User: The target is a SCO4402 family protein from Rhodanobacteraceae.

Target sequence: MADLDKHYDMNVSASWKREEMIGLLEELSDRSTQERLWIRLESYPLSSGIDDVFHFFFDDTDLAQDVNSEIGHILSNASEAVAIRNLCNALDNLCQDLGDVGSGAYISHPDWPSLVHLAQAALIVLQKPS

Starting minibinder: MSTKGEKLTPLERIVYHRAKIALHRDAIAAGTLSEGQRRRALALIEMYRLHVEDVQRRHAEELRRALA

Here is the predicted structure of the unmutated complex.
């Protein structure tokens, strides 16, 4: 509730999905937040973890499957689409390597710091005026 | 790839989001949340509800057949 009207972007039609995306990217961008919320479960009983990330990018949106189709809906321009494609490719590669395992295995993977960097880069792009 | 190997069907997406709603409703009902946590839980419930509605709109025919 505290994030109402946080990001006005006249080029998107699905602002509630965009706000969900930004929240997930904020968690993905910060290892200490992942340790607190995903591993130590300091948000318990509130749900937080790698499964929420995969459900959003791969199941509930077309961001992983067809990022360009989300321009005008969740994303406002091609620069955002490139940043999200890079992130989703990294998530897909991790999923191919690890499979259906918990958050601990994901954040312990040697390529996880690279994924964190991609989430940080995406947040920077998403904060720029289009 | 929400099961991290296979994409969920529309019905599975609805079940997933409804389970999240129930989880957060139970947390609110337990009375153990801080004020900030309770506000966050209510926001998440609304977000999951919007996802259920979105799935239902996008996949109405498929869901109708699956639930018949």
């Amino acid at each position: 509730m505290a994030d109402l009207d946080k990001h006005y972007d006249m080029n998107v039609s699905a602002s509630w999905k965009r706000e969900e995306m930004i929240g997930l990217l904020e968690e993905l961008s910060d290892r200490s937040t992942q340790e607190r919320l995903w591993i130590r479960l300091e948000s318990y009983p509130l749900s937080s973890g790698i499964d929420d990330v995969f459900h959003f990018f791969f199941d509930d949106t077309d961001l992983a499957q067809d990022v360009n189709s989300e321009i005008g809906h969740i994303l406002s321009n091609a620069s955002e689409a490139v940043a999200i494609r890079n992130l989703c490719n990294a998530l897909d590669n991790l999923c191919q390597d690890l499979g259906d395992v918990g958050s601990g295995a994901y954040i312990s993977h040697p390529d996880w710091p690279s994924l964190v960097h991609l989430a940080q880069a995406a947040l920077i792009v998403l904060q720029k005026p289009s | 790839m929400s099961t991290k190997g296979e994409k969920l069907t529309p019905l599975e997406r609805i079940v997933y989001h409804r389970a999240k709603i129930a989880l957060h409703r139970d947390a609110i009902a337990a009375g153990t949340l801080s004020e900030g946590q309770r506000r966050r839980a209510l926001a998440l419930i609304e977000m999951y509800r919007l996802h259920v509605e979105d799935v239902q709109r996008r996949h109405a025919e498929e869901l109708r057949r699956a639930l018949a």

All structures and binding outcomes here are computed predictions, untested by experiment.

What's the verdict on the binder mutations Ala27Ser, Ala43Pro, Leu50Ala and Arg58Ile?

Reply: Unfavorable: predicted binding is weaker, so the starting design remains the incumbent. In binder helix 2, Pro43 loses alanine's contact with target Met1, Ala50 offers target Trp16 a smaller side chain, and Ile58 removes a positive charge near target Lys17. Ser27, in helix 1, still meets target Pro45. Proline may distort its helix, but no mutation is tested separately.

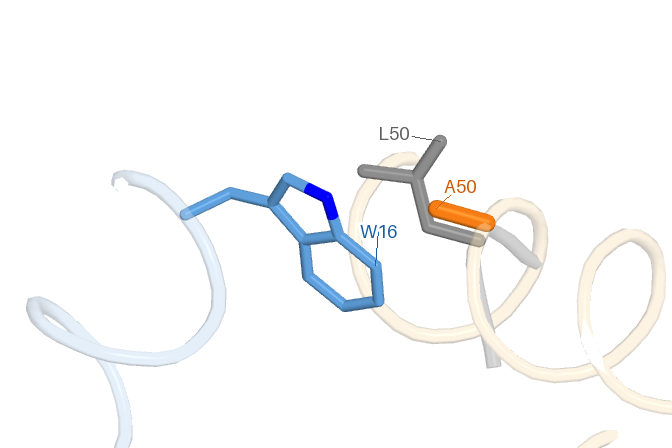
Leu50Ala beside target Trp16, with the old side chain gray, the new one orange and the target blue. Here and below, any dashes link polar atoms that lie close in one sampled model; the text follows the consensus of the predictions, so the two can differ.

User: What's the likely effect of Lys4Arg, His24Arg and Asp54Trp?

Reply: Likely a loss in predicted binding, so none is kept. In the binder's opening loop, Arg4 retains the salt bridge to target Asp51 and adds hydrogen bonds, but loses the bridge to target Asp100. Arg24, in helix 1, gives up histidine's hydrogen bond to the backbone of target Ser47. Trp54, in helix 2, cannot replace aspartate's charge pairing with target Lys17.

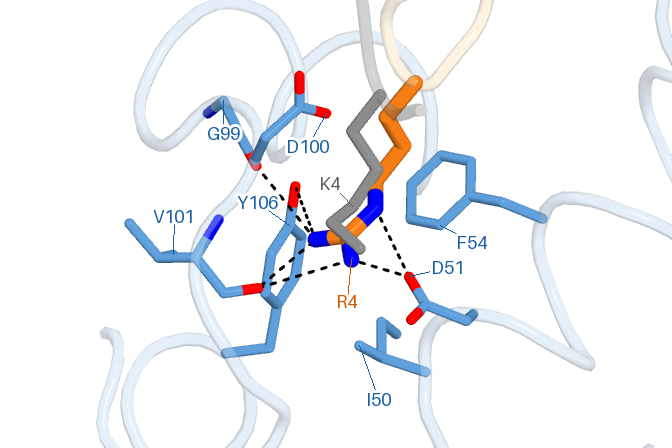
Lys4Arg among target Asp51, Phe54, Asp100 and Tyr106.

User: After Arg40Lys, does the binder attach better?

Reply: No, it is predicted to attach about as before, and the incumbent stays. This helix 2 arginine rests against target Leu46, which the shorter lysine only grazes. Binder Lys20 also loses its hydrogen bond to target Ser47, suggesting that neither contact is decisive.

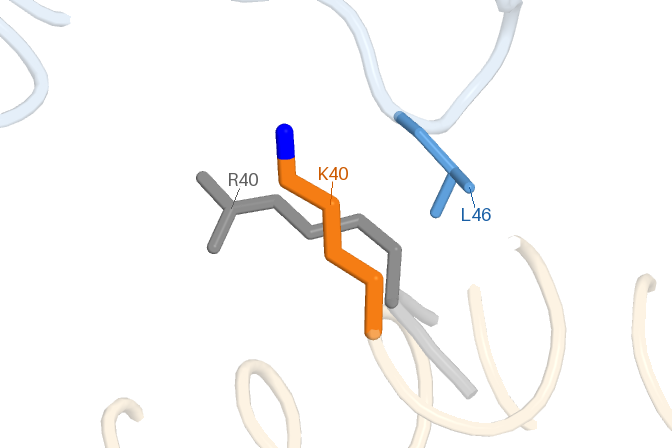
Arg40Lys next to target Leu46.

User: Do Lys4Arg, Ala41Val and Leu50Phe push affinity up or down?

Reply: Far down, in the prediction, so all are dropped. Arg4 keeps both salt bridges this time, and Val41 in helix 2 makes fuller contact with target Leu46. However, Phe50 loses leucine's packing against target Trp16 and only brushes target Ser13. The ring may fit poorly there, though the blame could be shared.

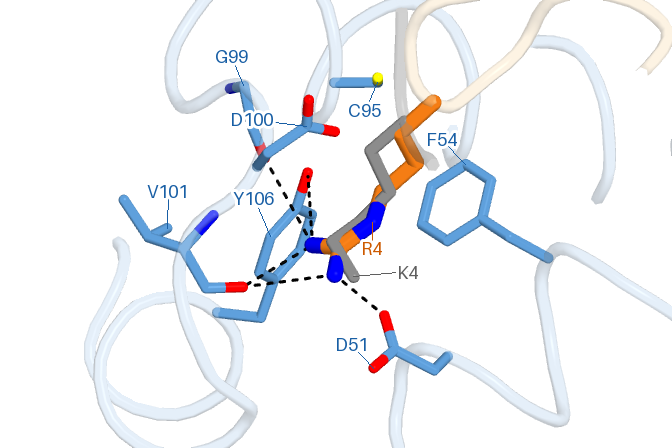
Lys4Arg with target Asp51, Phe54, Cys95, Asp100 and Tyr106.

User: Is Arg13Ile likely to hurt the interaction?

Reply: No, it is predicted to help, and this design becomes the incumbent. In helix 1, arginine forms a salt bridge with target Asp60 and a hydrogen bond to the backbone of target Asp59. Isoleucine keeps only the packing against that Asp59. The contacts alone don't explain the gain.

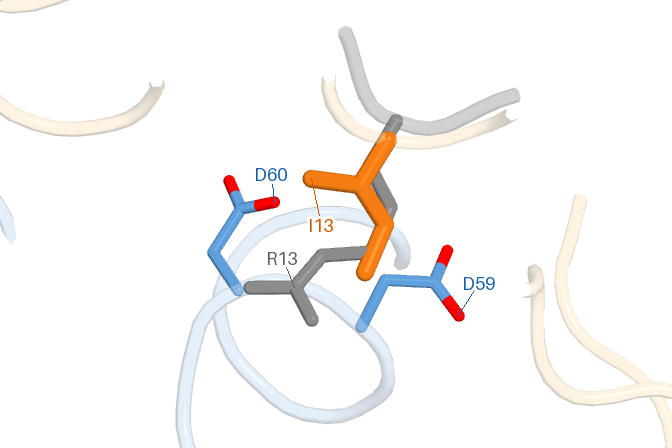
Arg13Ile beside target Asp59 and Asp60.

User: Would Ser2Thr, Lys4Asn, Leu23Gln and Asp54Asn be a gain or a loss?

Reply: A large predicted loss, and the incumbent stands. The variant cannot be placed reliably on the target, so its contacts are unknown. In the incumbent, binder Ser2 and Lys4 have no consistent partner, Leu23 skims target Pro45, and Asp54 pairs with target Lys17. Neutralizing that aspartate is one plausible cost.

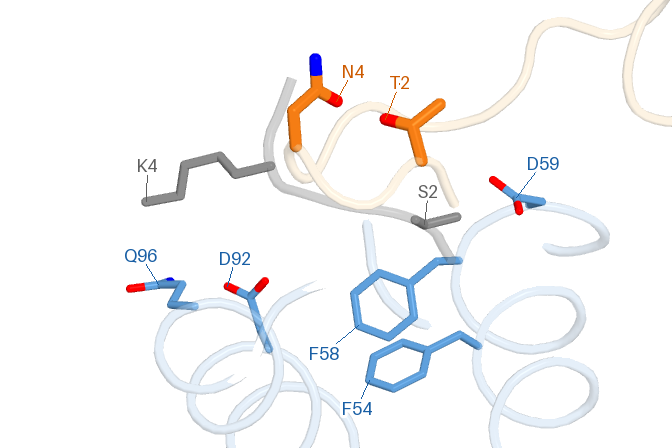
Lys4Asn and Ser2Thr near target Phe54, Phe58 and Asp92, with the variant laid onto the earlier design's pose.

User: What's the binding verdict on Leu8Lys, Ile13Arg, Tyr16Glu and Ala22Glu?

Reply: Indifferent: no real change is predicted, and nothing carries forward. Loop residue Lys8 lies against target His55 and Asp59 without leucine's backbone hydrogen bond, while Arg13 restores the salt bridge to target Asp60. In helix 1, Glu16 loses tyrosine's hydrogen bond to target Asp52 and most of its contact with target His55, and Glu22 has no steady partner. Gains and losses may cancel.

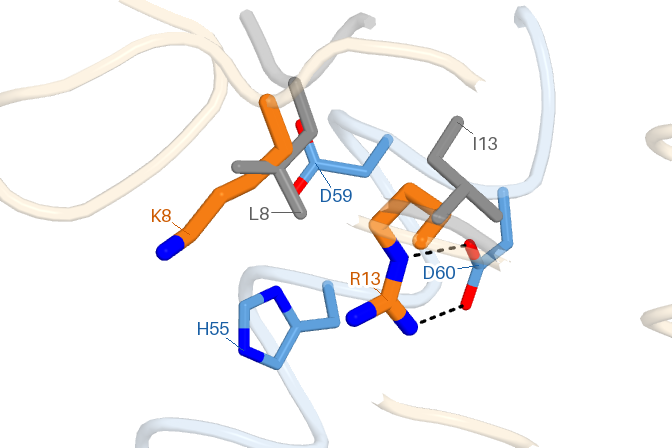
Ile13Arg and Leu8Lys with target His55, Asp59 and Asp60.

User: What's the likely effect of Gly5Ser, Ala22Gln, His24Leu and Val55Ala?

Reply: Likely a gain in predicted binding, and all four enter the incumbent. Where glycine has no lasting contact, loop residue Ser5 nestles against target Phe54, Phe58 and Cys95 and hydrogen-bonds to target Asp92. Neighboring Lys4 regains contact with target Cys95 and Asp100. Leu24 leaves target Leu46 and Ser47 for target Pro45, a nonpolar ring suited to leucine, and binder Leu23 joins it. Gln22 and Ala55 make no steady target contact. Better loop anchoring and nonpolar packing could both contribute.

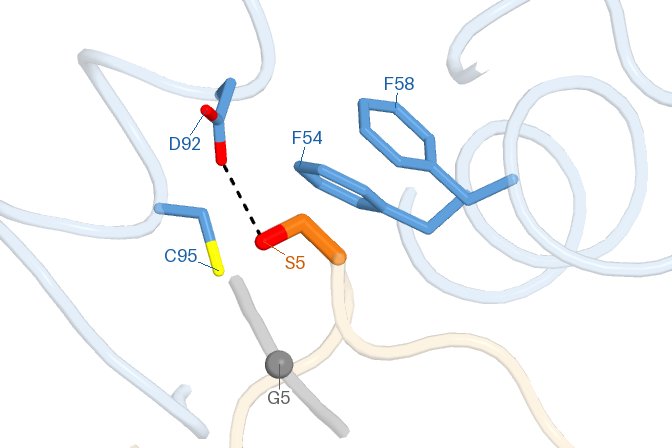
Gly5Ser among target Phe54, Phe58, Asp92 and Cys95, with the old binder laid onto the new pose.

User: With Lys7Thr, Leu8Glu and Gln37Glu, does the binder attach better?

Reply: No, it is predicted to attach far less well, so the incumbent holds. Loop residue Lys7 forms a salt bridge with target Asp62 and hydrogen bonds to the backbone of target Asp59 and Thr61. Threonine instead bonds only to the backbone of target Phe58. Glu8 puts a negative charge beside target Asp59, while Glu37 in helix 2 still meets target Leu46. A more negative loop probably suits this acidic stretch poorly.

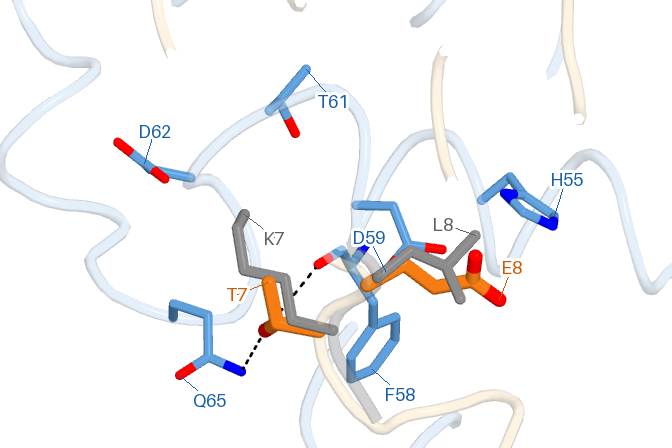
Lys7Thr and Leu8Glu near target Phe58, Asp59, Thr61 and Asp62.

User: Does Gln37Glu alone push affinity up or down?

Reply: Neither direction, the prediction suggests, and it is not kept. The similarly shaped glutamine and glutamate both lean on target Leu46, which binder Arg40 now also contacts. This points to the loop mutations as the source of the previous design's loss.

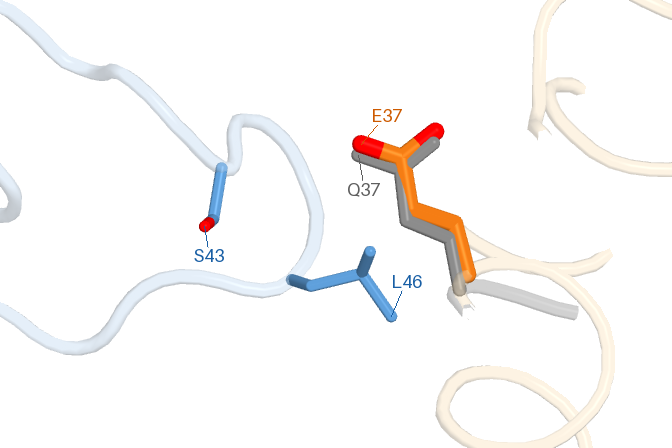
Gln37Glu beside target Ser43 and Leu46.

User: Is His51Lys likely to hurt the interaction?

Reply: Yes, it is predicted to hurt badly, so histidine stays. From helix 2, His51 fits among target Trp16, Lys17, Glu20 and Asp60, hydrogen-bonding to that glutamate. Lysine gains salt bridges to both acids but packs only against the tryptophan, with which binder Met47 loses contact. The site appears to value the ring's shape and hydrogen bonding above a complementary charge.

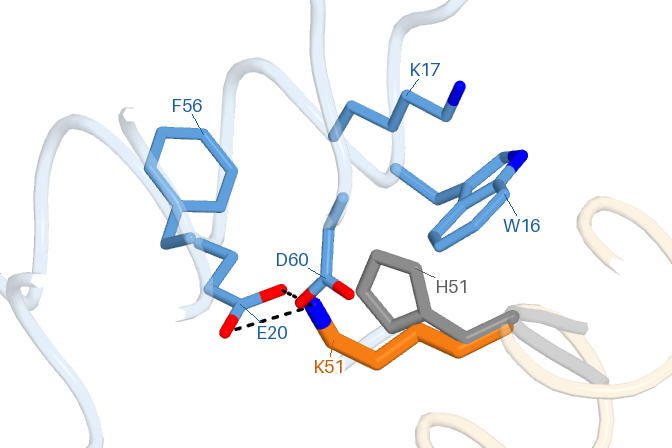
His51Lys among target Trp16, Lys17, Glu20 and Asp60.

User: Would Thr3Ile, Ile13Tyr and Ala27Gly be a gain or a loss?

Reply: A large loss in modelled binding, leaving the incumbent unchanged. No trustworthy arrangement of the complex emerges. In the incumbent, loop residue Thr3 grazes target Cys95, Ile13 meets target Asp59, and Ala27 rests on target Pro45. Tyrosine might crowd its site, and glycine removes a methyl group and may loosen helix 1, but neither effect is isolated.

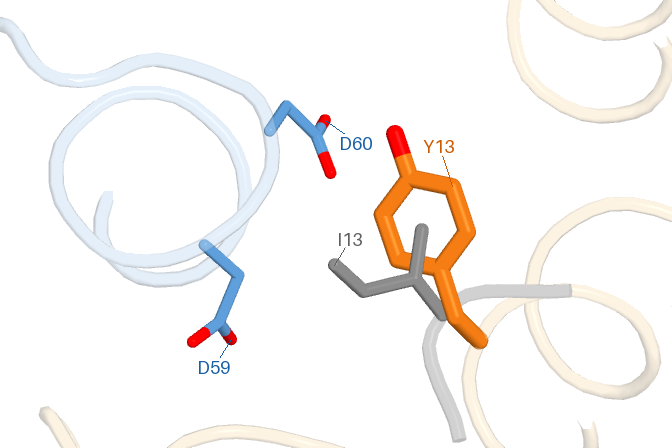
Ile13Tyr near target Asp59 and Asp60.

User: What's the verdict on Ile13Lys, Leu24Tyr and Met47Tyr?

Reply: Strongly unfavorable: predicted binding is much weaker, and none is retained. The binder's placement is again too uncertain to read new contacts. Besides changing the residue against target Asp59, the design replaces Leu24 on target Pro45 and Met47, in helix 2, on target Trp16 and Glu20. Rigid tyrosine rings may not fit where those more adaptable side chains do.

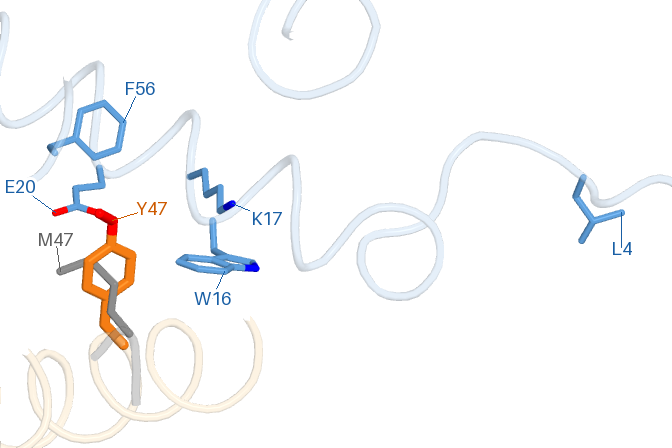
Met47Tyr near target Trp16, Lys17 and Glu20.

User: What's the likely effect of Arg40Lys, Leu42Glu and Val52Ile?

Reply: Likely a gain in computed binding, making this the incumbent. All three lie in helix 2. Position 40 only skims target Leu46 before and after, and the others have no steady target contact, so contacts don't account for the result. Arg40Lys alone is neutral in the starting design, which hints at an indirect effect involving the other two.

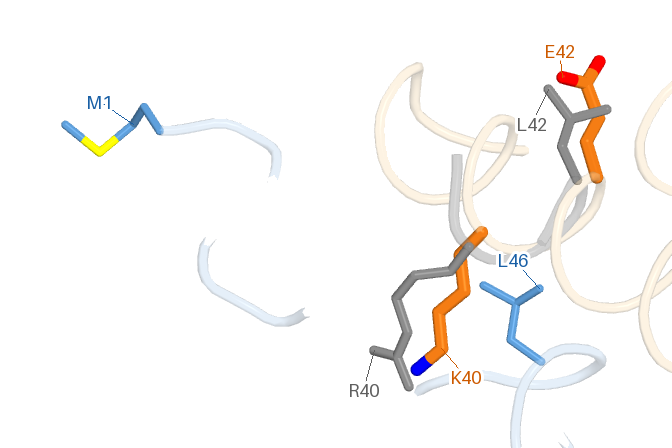
Arg40Lys and Leu42Glu with target Met1 and Leu46.

User: After Lys7His, Leu8Arg, Tyr16Arg and Leu24Tyr, does the binder attach better?

Reply: No, it is expected to attach less well, and the incumbent remains. His7 loses the salt bridge to target Asp62, hydrogen-bonding instead to target Gln65 and the backbone of target Phe58. Arg8 preserves leucine's contacts, and Arg16 adds salt bridges to target Asp59 and Asp60. Tyr24 shifts from target Pro45 to target Leu46, and binder Leu23 and Ala27 also leave the proline. The new charge pairs apparently fail to offset the losses.

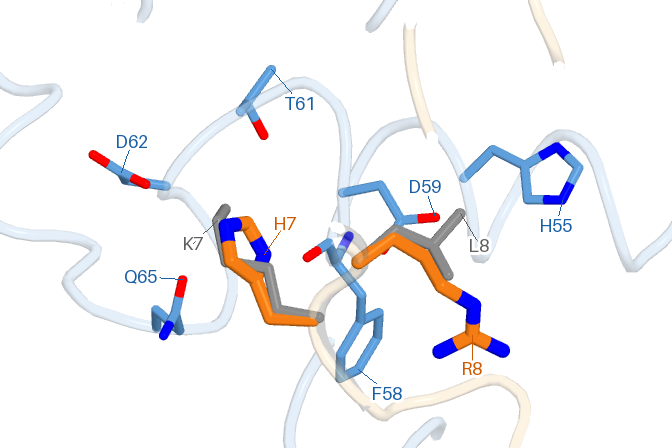
Lys7His and Leu8Arg near target Phe58, Asp59, Asp62 and Gln65.

User: Do Lys7Ser, Leu44Phe, Met47Phe and His51Met push affinity up or down?

Reply: Sharply down, by prediction, so they are discarded. With no dependable model of this complex, only the old contacts offer clues. Serine cannot supply Lys7's charge to target Asp62, and methionine lacks His51's polar ring for target Glu20. The phenylalanines add bulk where helix 2 meets target Leu46 and Trp16. Any of these could contribute.

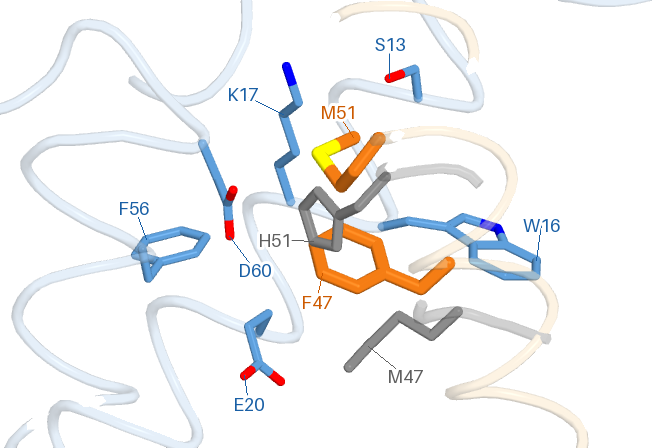
His51Met and Met47Phe near target Trp16, Lys17, Glu20 and Asp60.

User: Which design is best overall, and what does this target want from a binder?

Reply: The best carries Gly5Ser, Arg13Ile, Ala22Gln, His24Leu, Arg40Lys, Leu42Glu, Val52Ile and Val55Ala. It is predicted to bind far better than the start, with a confidently modelled interface.

Its sequence: MSTKSEKLTPLEIIVYHRAKIQLLRDAIAAGTLSEGQRRKAEALIEMYRLHIEDAQRRHAEELRRALA

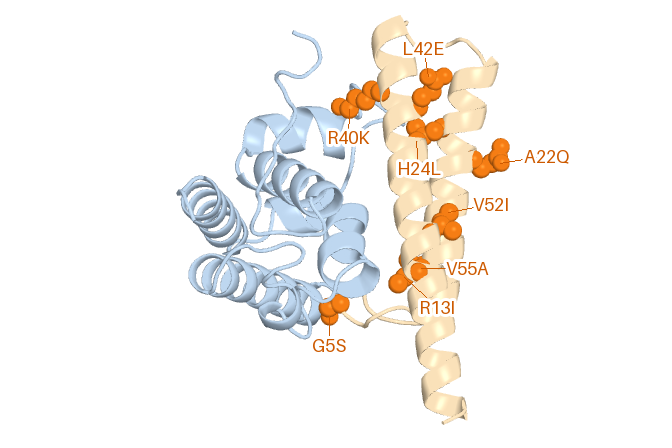
The whole final complex, with the target pale blue, the binder pale orange and side chains that differ from the start as orange spheres.

The predictions favor an opening loop that brings positive charge to the target's acids: binder Lys4 for target Asp51 and Asp100, and Lys7 for target Asp62. Between them, small, polar Ser5 fits against target Phe54 and Phe58 and bonds to target Asp92.

In helix 1, they favor isoleucine over arginine at position 13, with nonpolar Leu23, Leu24 and Ala27 around target Pro45. Binder His17 and Lys20 engage target Asp60 and Asp52, respectively, though neither is varied. In helix 2, the clearest preference is for histidine over lysine at position 51. Around it, binder Met47 and Leu50 cover target Trp16, and acidic Asp54 pairs with target Lys17.

The predictions disfavor a more negative loop near target Asp59 and Asp62, and large aromatic replacements at binder positions 13, 24, 47, 50 and 54, although this evidence comes from combined mutations. They also caution against trading a well-fitted side chain for extra salt bridges, even on this acidic surface.